# Reading a Nanobody Interface on a Bacterial Thioesterase Domain

The starting design is a nanobody that sits against helices and neighbouring loops of its target, a bacterial thioesterase domain-containing protein. All structures and outcomes here are computed, not measured in an experiment.

Target sequence: MDTDALASTIPFAATLGIDINEVTPQRVSATMDWAEERCTTGGILHGGALMAFADTIGAVCAVANLPPGAGTATIESKTNFFRAVRQGVVTAVCEPLHIGRTTIVVQTNLTDERAKLVAQVTQTQAVLAG

Starting nanobody: EVQLVESGGGVVQPGGSLRLSCAASGFTFDIYSMEWVRQAPGKGPEWVSSINVVGGQILYADSVKGRFTISRDNSKNTLYLQMNSLRPEDTALYYCARGELFTFVPLRSEYDYSSQGTLVTVSS

Folding the sequences together gives this model.
């Protein structure tokens, strides 16, 4: 998979500085750097930036598991935050938990450079017939 | 310019096998679903098989299930159709089509038939 070509189809991935590393039906991996413009007060990476990162990667994981001709939309996304990120690179790894006829559920773990869990996101993607 | 070039057709006896290839150029192959379509003499187009962008999901027409296998090699920009246990009713012009772009929103498929296809004749 040409992950750079795939990322170029998602303008918000460029805005967030997302680098997509791997896309398979079983796993999507990506990185996003800490950056001042993605922070909340105090130099801490914004929780919304982490949520948007996971939303993007979760949607890619869902598309990798869609039947040909189908689309997807997010029904629900839930994030638990565990650690602040004050510098460095956040790594996302997304895997499907359920691949059904009408819904796909994915889970994204976000980790820091020490491999500590920063956040965990579970999201439900609709399978929309073309 | 989008180009799809089919090859591998020919004349084969019933029960035989053929492997079709579709070489793609002029677009980013990896981010599109791909399809095989066939057209028998005097008939309209018939969908045969579809494969998603990463090969994780595959669909077949009932008439070919268990006999045909679609695959793709994204490193070579090539789509394949392995046809086994061929029958006279499989005689048709076979062509590949570019399906949907990778997207979050469902889009109607638009087939790009920018090639001549490859002829498969199954006769005893």
């Amino acid at each position: 998979m040409d992950t750079d070509a795939l990322a170029s189809t998602i303008p918000f991935a460029a805005t967030l500085g997302i680098d997509i590393n791997e896309v398979t039906p079983q796993r999507v991996s990506a990185t996003m750097d800490w950056a001042e413009e993605r922070c909340t007060t105090g130099g801490i990476l914004h929780g919304g930036a982490l949520m948007a990162f996971a939303d993007t990667i979760g949607a890619v994981c869902a598309v990798a598991n869609l039947p040909p001709g189908a689309g997807t939309a997010t029904i629900e996304s839930k994030t638990n935050f565990f650690r602040a990120v004050r510098q460095g690179v956040v790594t996302a790894v997304c895997e499907p938990l359920h691949i059904g006829r009408t819904t796909i559920v994915v889970q994204t773990n976000l980790t820091d450079e020490r491999a500590k869990l920063v956040a965990q996101v579970t999201q439900t993607q609709a399978v929309l017939a073309g | 310019e989008v180009q799809l070039v089919e090859s591998g057709g020919g004349v084969v006896q019933p029960g035989g096998s053929l492997r079709l290839s579709c070489a793609a150029s002029g677009f980013t192959f990896d981010i599109y679903s791909m399809e095989w379509v066939r057209q028998a003499p005097g008939k309209g187009p018939e969908w045969v098989s579809s494969i998603n962008v990463v090969g994780g999901q595959i669909l077949y027409a009932d008439s070919v299930k268990g006999r045909f296998t679609i695959s793709r090699d994204n490193s070579k920009n090539t789509l394949y159709l392995q046809m086994n246990s061929l029958r006279p009713e499989d005689t048709a012009l076979y062509y590949c089509a570019r399906g949907e772009l990778f997207t979050f929103v469902p889009l109607r498929s638009e087939y790009d038939y920018s090639s001549q296809g490859t002829l498969v004749t199954v006769s005893s």

Residues are numbered sequentially along each chain, not by an antibody scheme.

The binder's Phe102 and Phe104 cover a hydrophobic patch formed by target Leu6, Ile10, Ala59, Val60 and Val63, and Phe104 also makes a backbone hydrogen bond with target Thr72. Binder Asn52 hydrogen-bonds to the backbone of target Ala64 and Leu66, while binder Asp30 and Ile31 meet the target's N-terminus.

## 1. Position 31

What happens on changing the binder's isoleucine 31 to histidine?

Result: Predicted binding is about the same, so the start remains the running best. Histidine rests against target Ala5 and Leu6 as isoleucine does, and a new contact between binder Val54 and target Met1 brings no evident benefit.

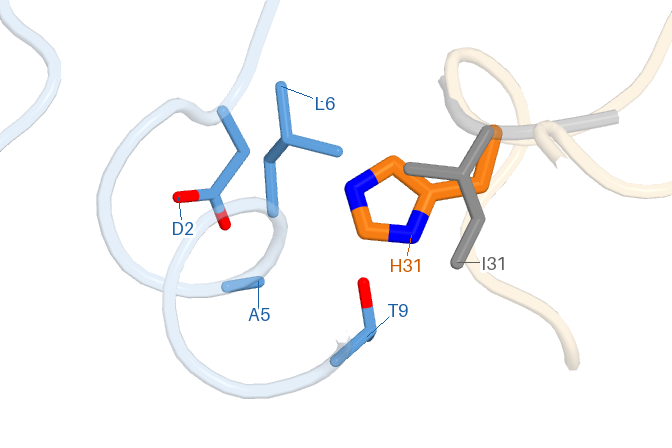
Isoleucine 31 to histidine, with the old side chain gray, the new one orange, and target Asp2, Ala5, Leu6 and Thr9 blue. In every panel, a dashed line is a polar contact in that particular model; only those that persist from model to model count as bonds in the text.

## 2. Positions 30 and 107

How does a mutant combining aspartate 30 to serine with leucine 107 to glutamine compare?

Result: It is a better predicted binder, and both changes enter the running best. Ser30 keeps the contact with target Met1 and the hydrogen bond to Asp2's backbone. Gln107 forms a backbone-to-backbone hydrogen bond with target Gly69, which leucine only grazes, and binder Val53 now reaches Met1. The new bond may help, as may removing a negative charge near Asp2, but neither change is tested alone.

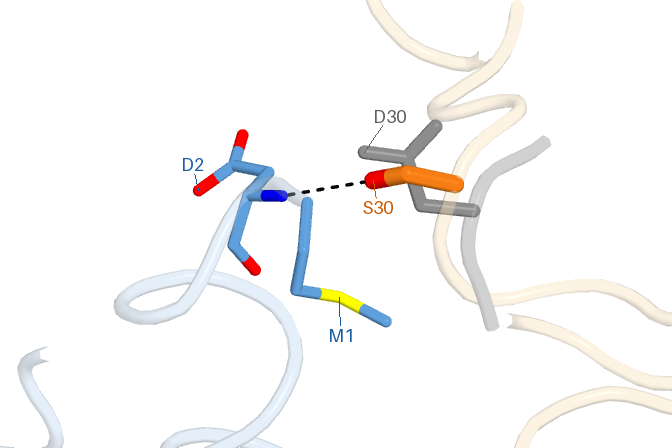
Aspartate 30 to serine, beside target Met1 and Asp2.

## 3. Positions 57 and 104

What follows from glutamine 57 to methionine together with phenylalanine 104 to threonine?

Result: The modelled interaction gets far weaker. In the running best, Gln57 lies along target Asn65, Leu66 and Pro67, and Phe104 covers the hydrophobic patch. The mutant cannot be placed reliably, so its contacts are unknown. Losing the large ring is a plausible cause, though either change could contribute.

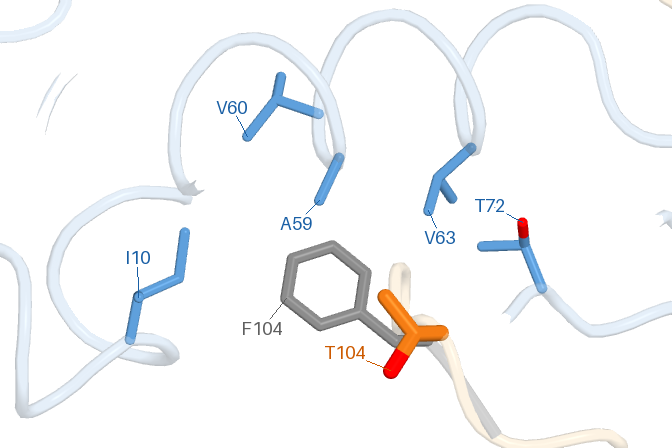
Phenylalanine 104 to threonine, with target Ile10, Ala59, Val60, Val63 and Thr72.

## 4. Positions 52 and 102

What is the effect of asparagine 52 to aspartate plus phenylalanine 102 to tryptophan?

Result: The predicted effect is strongly negative, and no trustworthy arrangement of the complex emerges. Asn52 ordinarily bonds to the backbone of target Ala64 and Leu66, while Phe102 sits on the hydrophobic patch. Aspartate cannot donate hydrogen bonds as the amide can, and tryptophan needs more room, but this mutant does not separate those possibilities.

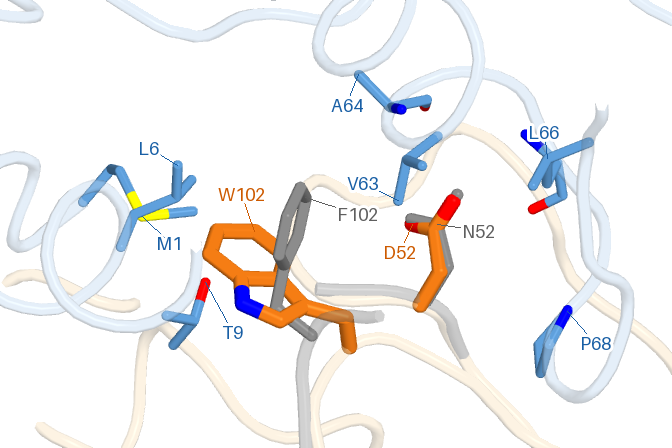
Asparagine 52 to aspartate and phenylalanine 102 to tryptophan, laid onto the earlier design's pose near target Leu6, Val63, Ala64, Leu66 and Pro68.

## 5. Position 54

How does the design respond to valine 54 to phenylalanine?

Result: This mutant is a poorer predicted binder. Valine fits against target Pro25 and Ala64, where a ring may be too bulky. The mutant's placement is too uncertain to confirm that.

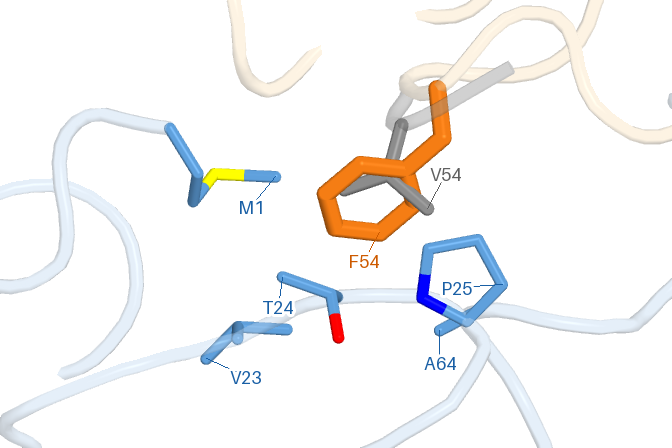
Valine 54 to phenylalanine, with target Met1, Val23, Thr24, Pro25 and Ala64.

## 6. Position 31

What does isoleucine 31 to leucine do?

Result: It is predicted to strengthen binding and joins the running best. Both isomers touch target Ala5 and Leu6. Leucine's branching may suit this helical surface better, but the contacts alone do not explain the gain.

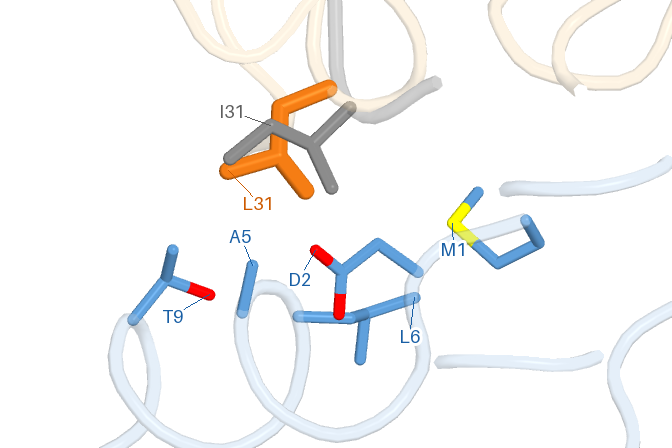
Isoleucine 31 to leucine, near target Met1, Asp2, Ala5, Leu6 and Thr9.

## 7. Positions 54 and 102

How does valine 54 to isoleucine fare alongside phenylalanine 102 to tryptophan?

Result: The pair is predicted to diminish binding. Ile54 keeps valine's contacts and adds target Thr24. Trp102 trades target Ile10 for Val60, and binder Ser30 loses its hydrogen bond to target Asp2. The extra bulk may disturb the fit near the target's N-terminus.

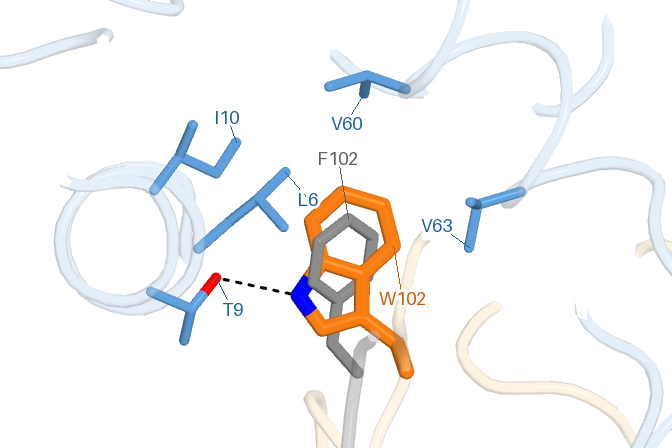
Phenylalanine 102 to tryptophan, among target Leu6, Thr9, Ile10, Val60 and Val63.

## 8. Position 106

What comes of changing proline 106 to glycine?

Result: The modelled interaction gets weaker. Proline rests on target Gly71 and Leu128, whereas glycine only brushes Ala70 and Gly71. Binder Phe104 also loses its packing against target Thr72. The proline ring probably supplies both contact surface and stiffness to the loop.

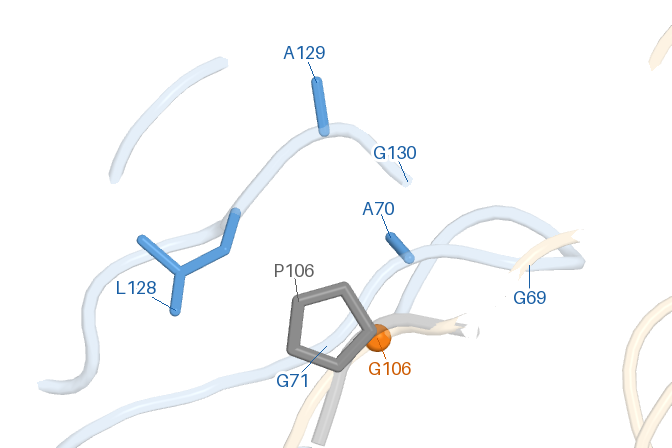
Proline 106 to glycine, with target Gly69 through Gly71 and Leu128 through Gly130.

## 9. Position 103

What is predicted for threonine 103 to valine?

Result: The predicted effect is negative. Either residue makes only marginal contact with target Val63, and binder Pro106 gains a contact with target Gly130, so the interface offers no clear explanation.

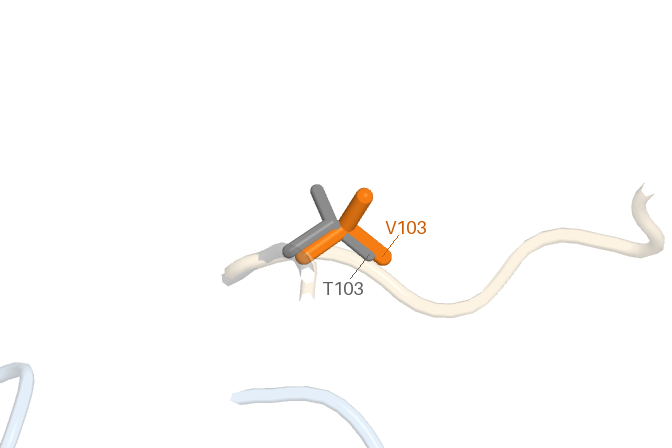
Threonine 103 to valine, with no target residue close enough to be drawn.

## 10. Position 102

What does phenylalanine 102 to tryptophan do on its own?

Result: Predicted binding is essentially unchanged, and the running best keeps phenylalanine. Tryptophan retains target Leu6 and Val63, loses Ile10, and adds Met1 and Val60, apparently an even exchange. Mutant 7 has the same parent, so its loss points to Ile54, alone or in combination with tryptophan.

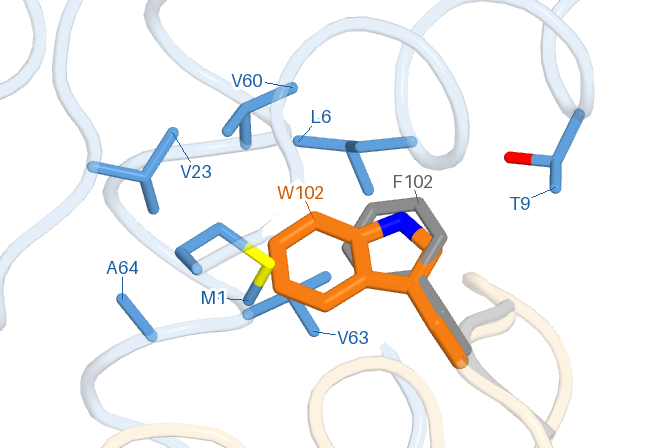
Phenylalanine 102 to tryptophan, with target residues including Met1, Leu6, Val60 and Val63.

## 11. Position 28

How does threonine 28 to alanine compare with the running best?

Result: The modelled interaction holds about level, and the change is not carried forward. Threonine only skims target Asp2 and Ala5, and alanine makes no consistent contact, so there seems to be little to lose.

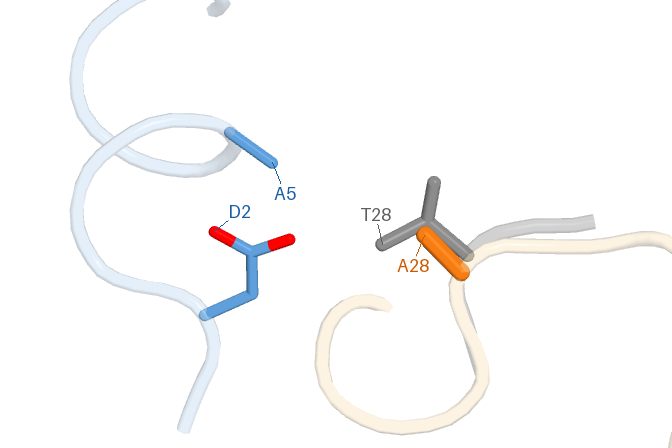
Threonine 28 to alanine, near target Asp2 and Ala5.

## 12. Position 102

What happens with phenylalanine 102 to glutamate?

Result: The mutant is a far poorer predicted binder. The side chain leaves target Leu6, Ile10 and Val63 to touch Pro68 and hydrogen-bond to Gly69's backbone. Binder Ser33 gains contact with Pro68, but binder Phe104 loses packing against target Val60 and Thr72. Burying a charge is costly, which likely explains why glutamate turns away from the patch.

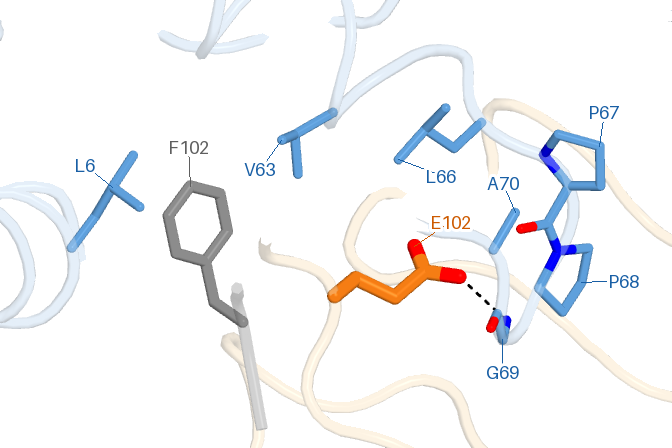
Phenylalanine 102 to glutamate, with target Leu6, Val63 and Leu66 through Ala70.

## 13. Position 104

What is the effect of phenylalanine 104 to isoleucine?

Result: The change is predicted to weaken binding. Isoleucine preserves the backbone hydrogen bond and contact with target Thr72 but loses Ile10, Ala59, Val60 and Val63. Hydrophobicity appears insufficient here without the ring's reach.

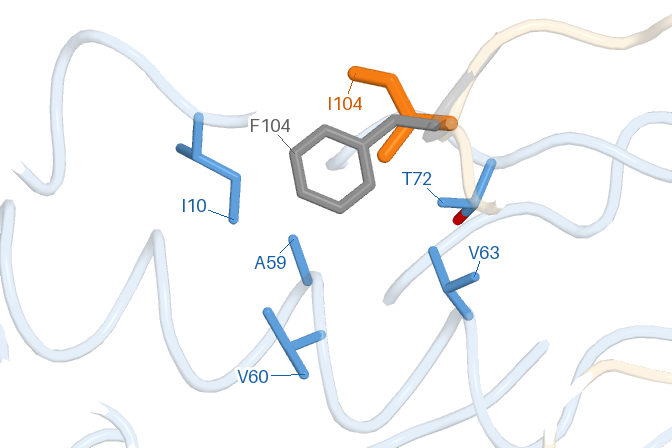
Phenylalanine 104 to isoleucine, facing target Ile10, Ala59, Val60, Val63 and Thr72.

## 14. Position 108

How does the design fare with arginine 108 to phenylalanine?

Result: It becomes a poorer predicted binder. The ring settles against target Gly130, which arginine hardly reaches. That added contact does not account for the decline.

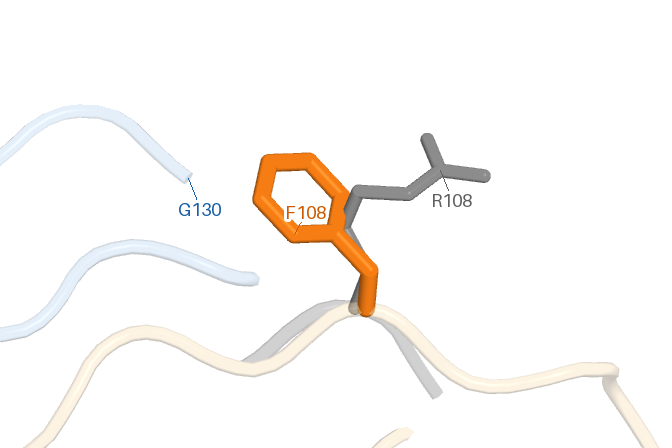
Arginine 108 to phenylalanine, beside target Gly130.

## 15. Position 53

What follows from valine 53 to phenylalanine?

Result: The change is predicted to boost binding greatly, making this mutant the running best. Valine touches only target Met1, while phenylalanine also reaches Leu6, Val23, Val63 and Ala64. The ring seems to fill a hydrophobic recess next to the patch that binder Phe102 covers.

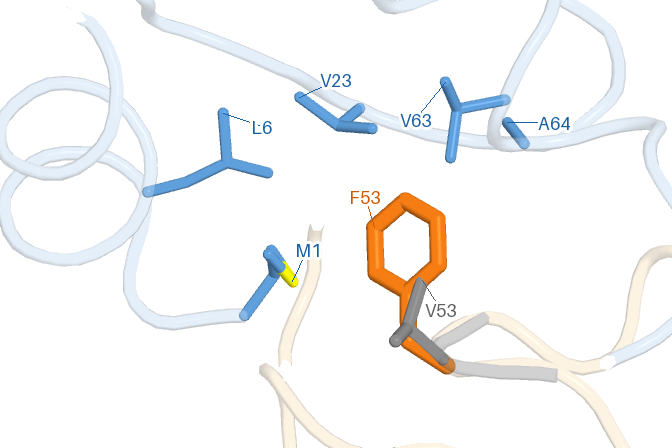
Valine 53 to phenylalanine, among target Met1, Leu6, Val23, Val63 and Ala64.

## 16. Position 54

With the binder's Phe53 in place, what does valine 54 to phenylalanine do?

Result: The modelled interaction gets much weaker. Phe54 keeps target Pro25 and Ala64 and adds Met1, Val23 and Thr24, and other new contacts appear, including a hydrogen bond from binder Glu100 to target Gly69. However, Phe53 loses target Met1 and Leu6, and binder Ser30 loses its bond to target Asp2. The neighbouring rings may compete for space, worsening a change already unfavourable in mutant 5.

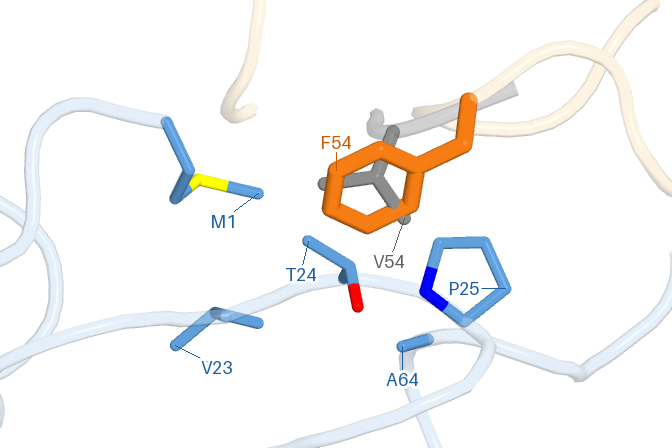
Valine 54 to phenylalanine, near target Met1, Val23, Thr24, Pro25 and Ala64.

## 17. Positions 102 and 105

What comes of pairing phenylalanine 102 to tryptophan with valine 105 to threonine?

Result: Together they are predicted to diminish binding. Trp102 keeps phenylalanine's contacts and adds a hydrogen bond to target Thr9, while Thr105, like valine, just grazes target Ala70 and Gly71. Binder Phe53 loses target Leu6, and binder Thr28 loses target Asp2. Tryptophan may now crowd Phe53, or threonine may alter the loop, but the effects cannot be separated.

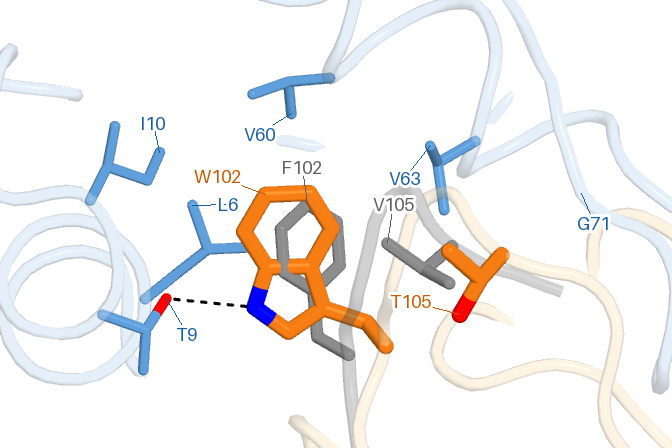
Phenylalanine 102 to tryptophan and valine 105 to threonine, with target Leu6, Thr9, Ile10, Val60, Val63 and Gly71.

## What this target wants from a binder

The best design overall is mutant 15, a far better predicted binder than the start, with a confidently modelled interface. It carries aspartate 30 to serine, isoleucine 31 to leucine, valine 53 to phenylalanine and leucine 107 to glutamine.

Final nanobody: EVQLVESGGGVVQPGGSLRLSCAASGFTFSLYSMEWVRQAPGKGPEWVSSINFVGGQILYADSVKGRFTISRDNSKNTLYLQMNSLRPEDTALYYCARGELFTFVPQRSEYDYSSQGTLVTVSS

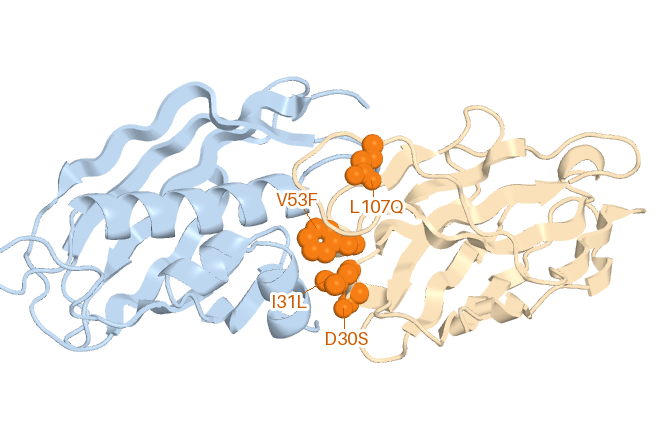
The whole final complex, with the target pale blue, the binder pale orange, and side chains that differ from the start as orange spheres.

The predictions favour aromatic rings at binder positions 53, 102 and 104, covering the target's hydrophobic surface around Leu6, Ile10, Val23, Val60 and Val63. Phenylalanine suits all three. Tryptophan at 102 is tolerated alone in the Val53 background but brings no advantage. Around this core, they favour leucine at 31, a compact valine at 54 and proline at 106.

The favoured hydrogen bonds go to the target's backbone: binder Ser30 to Asp2, Asn52 to Ala64 and Leu66, and the binder's main chain at 104 and 107 to Thr72 and Gly69. The evidence for Ser30, Asn52 and Gln107 comes only from paired changes.

The predictions argue against a negative charge at 102, a smaller side chain at 104, extra bulk at 54 and glycine at 106. They also favour keeping Thr103 and Arg108 over the hydrophobic replacements tried, although both lie at the margin of the interface. Added contacts alone do not ensure stronger predicted binding: a larger side chain seems to help when it fills open hydrophobic space without displacing its neighbours.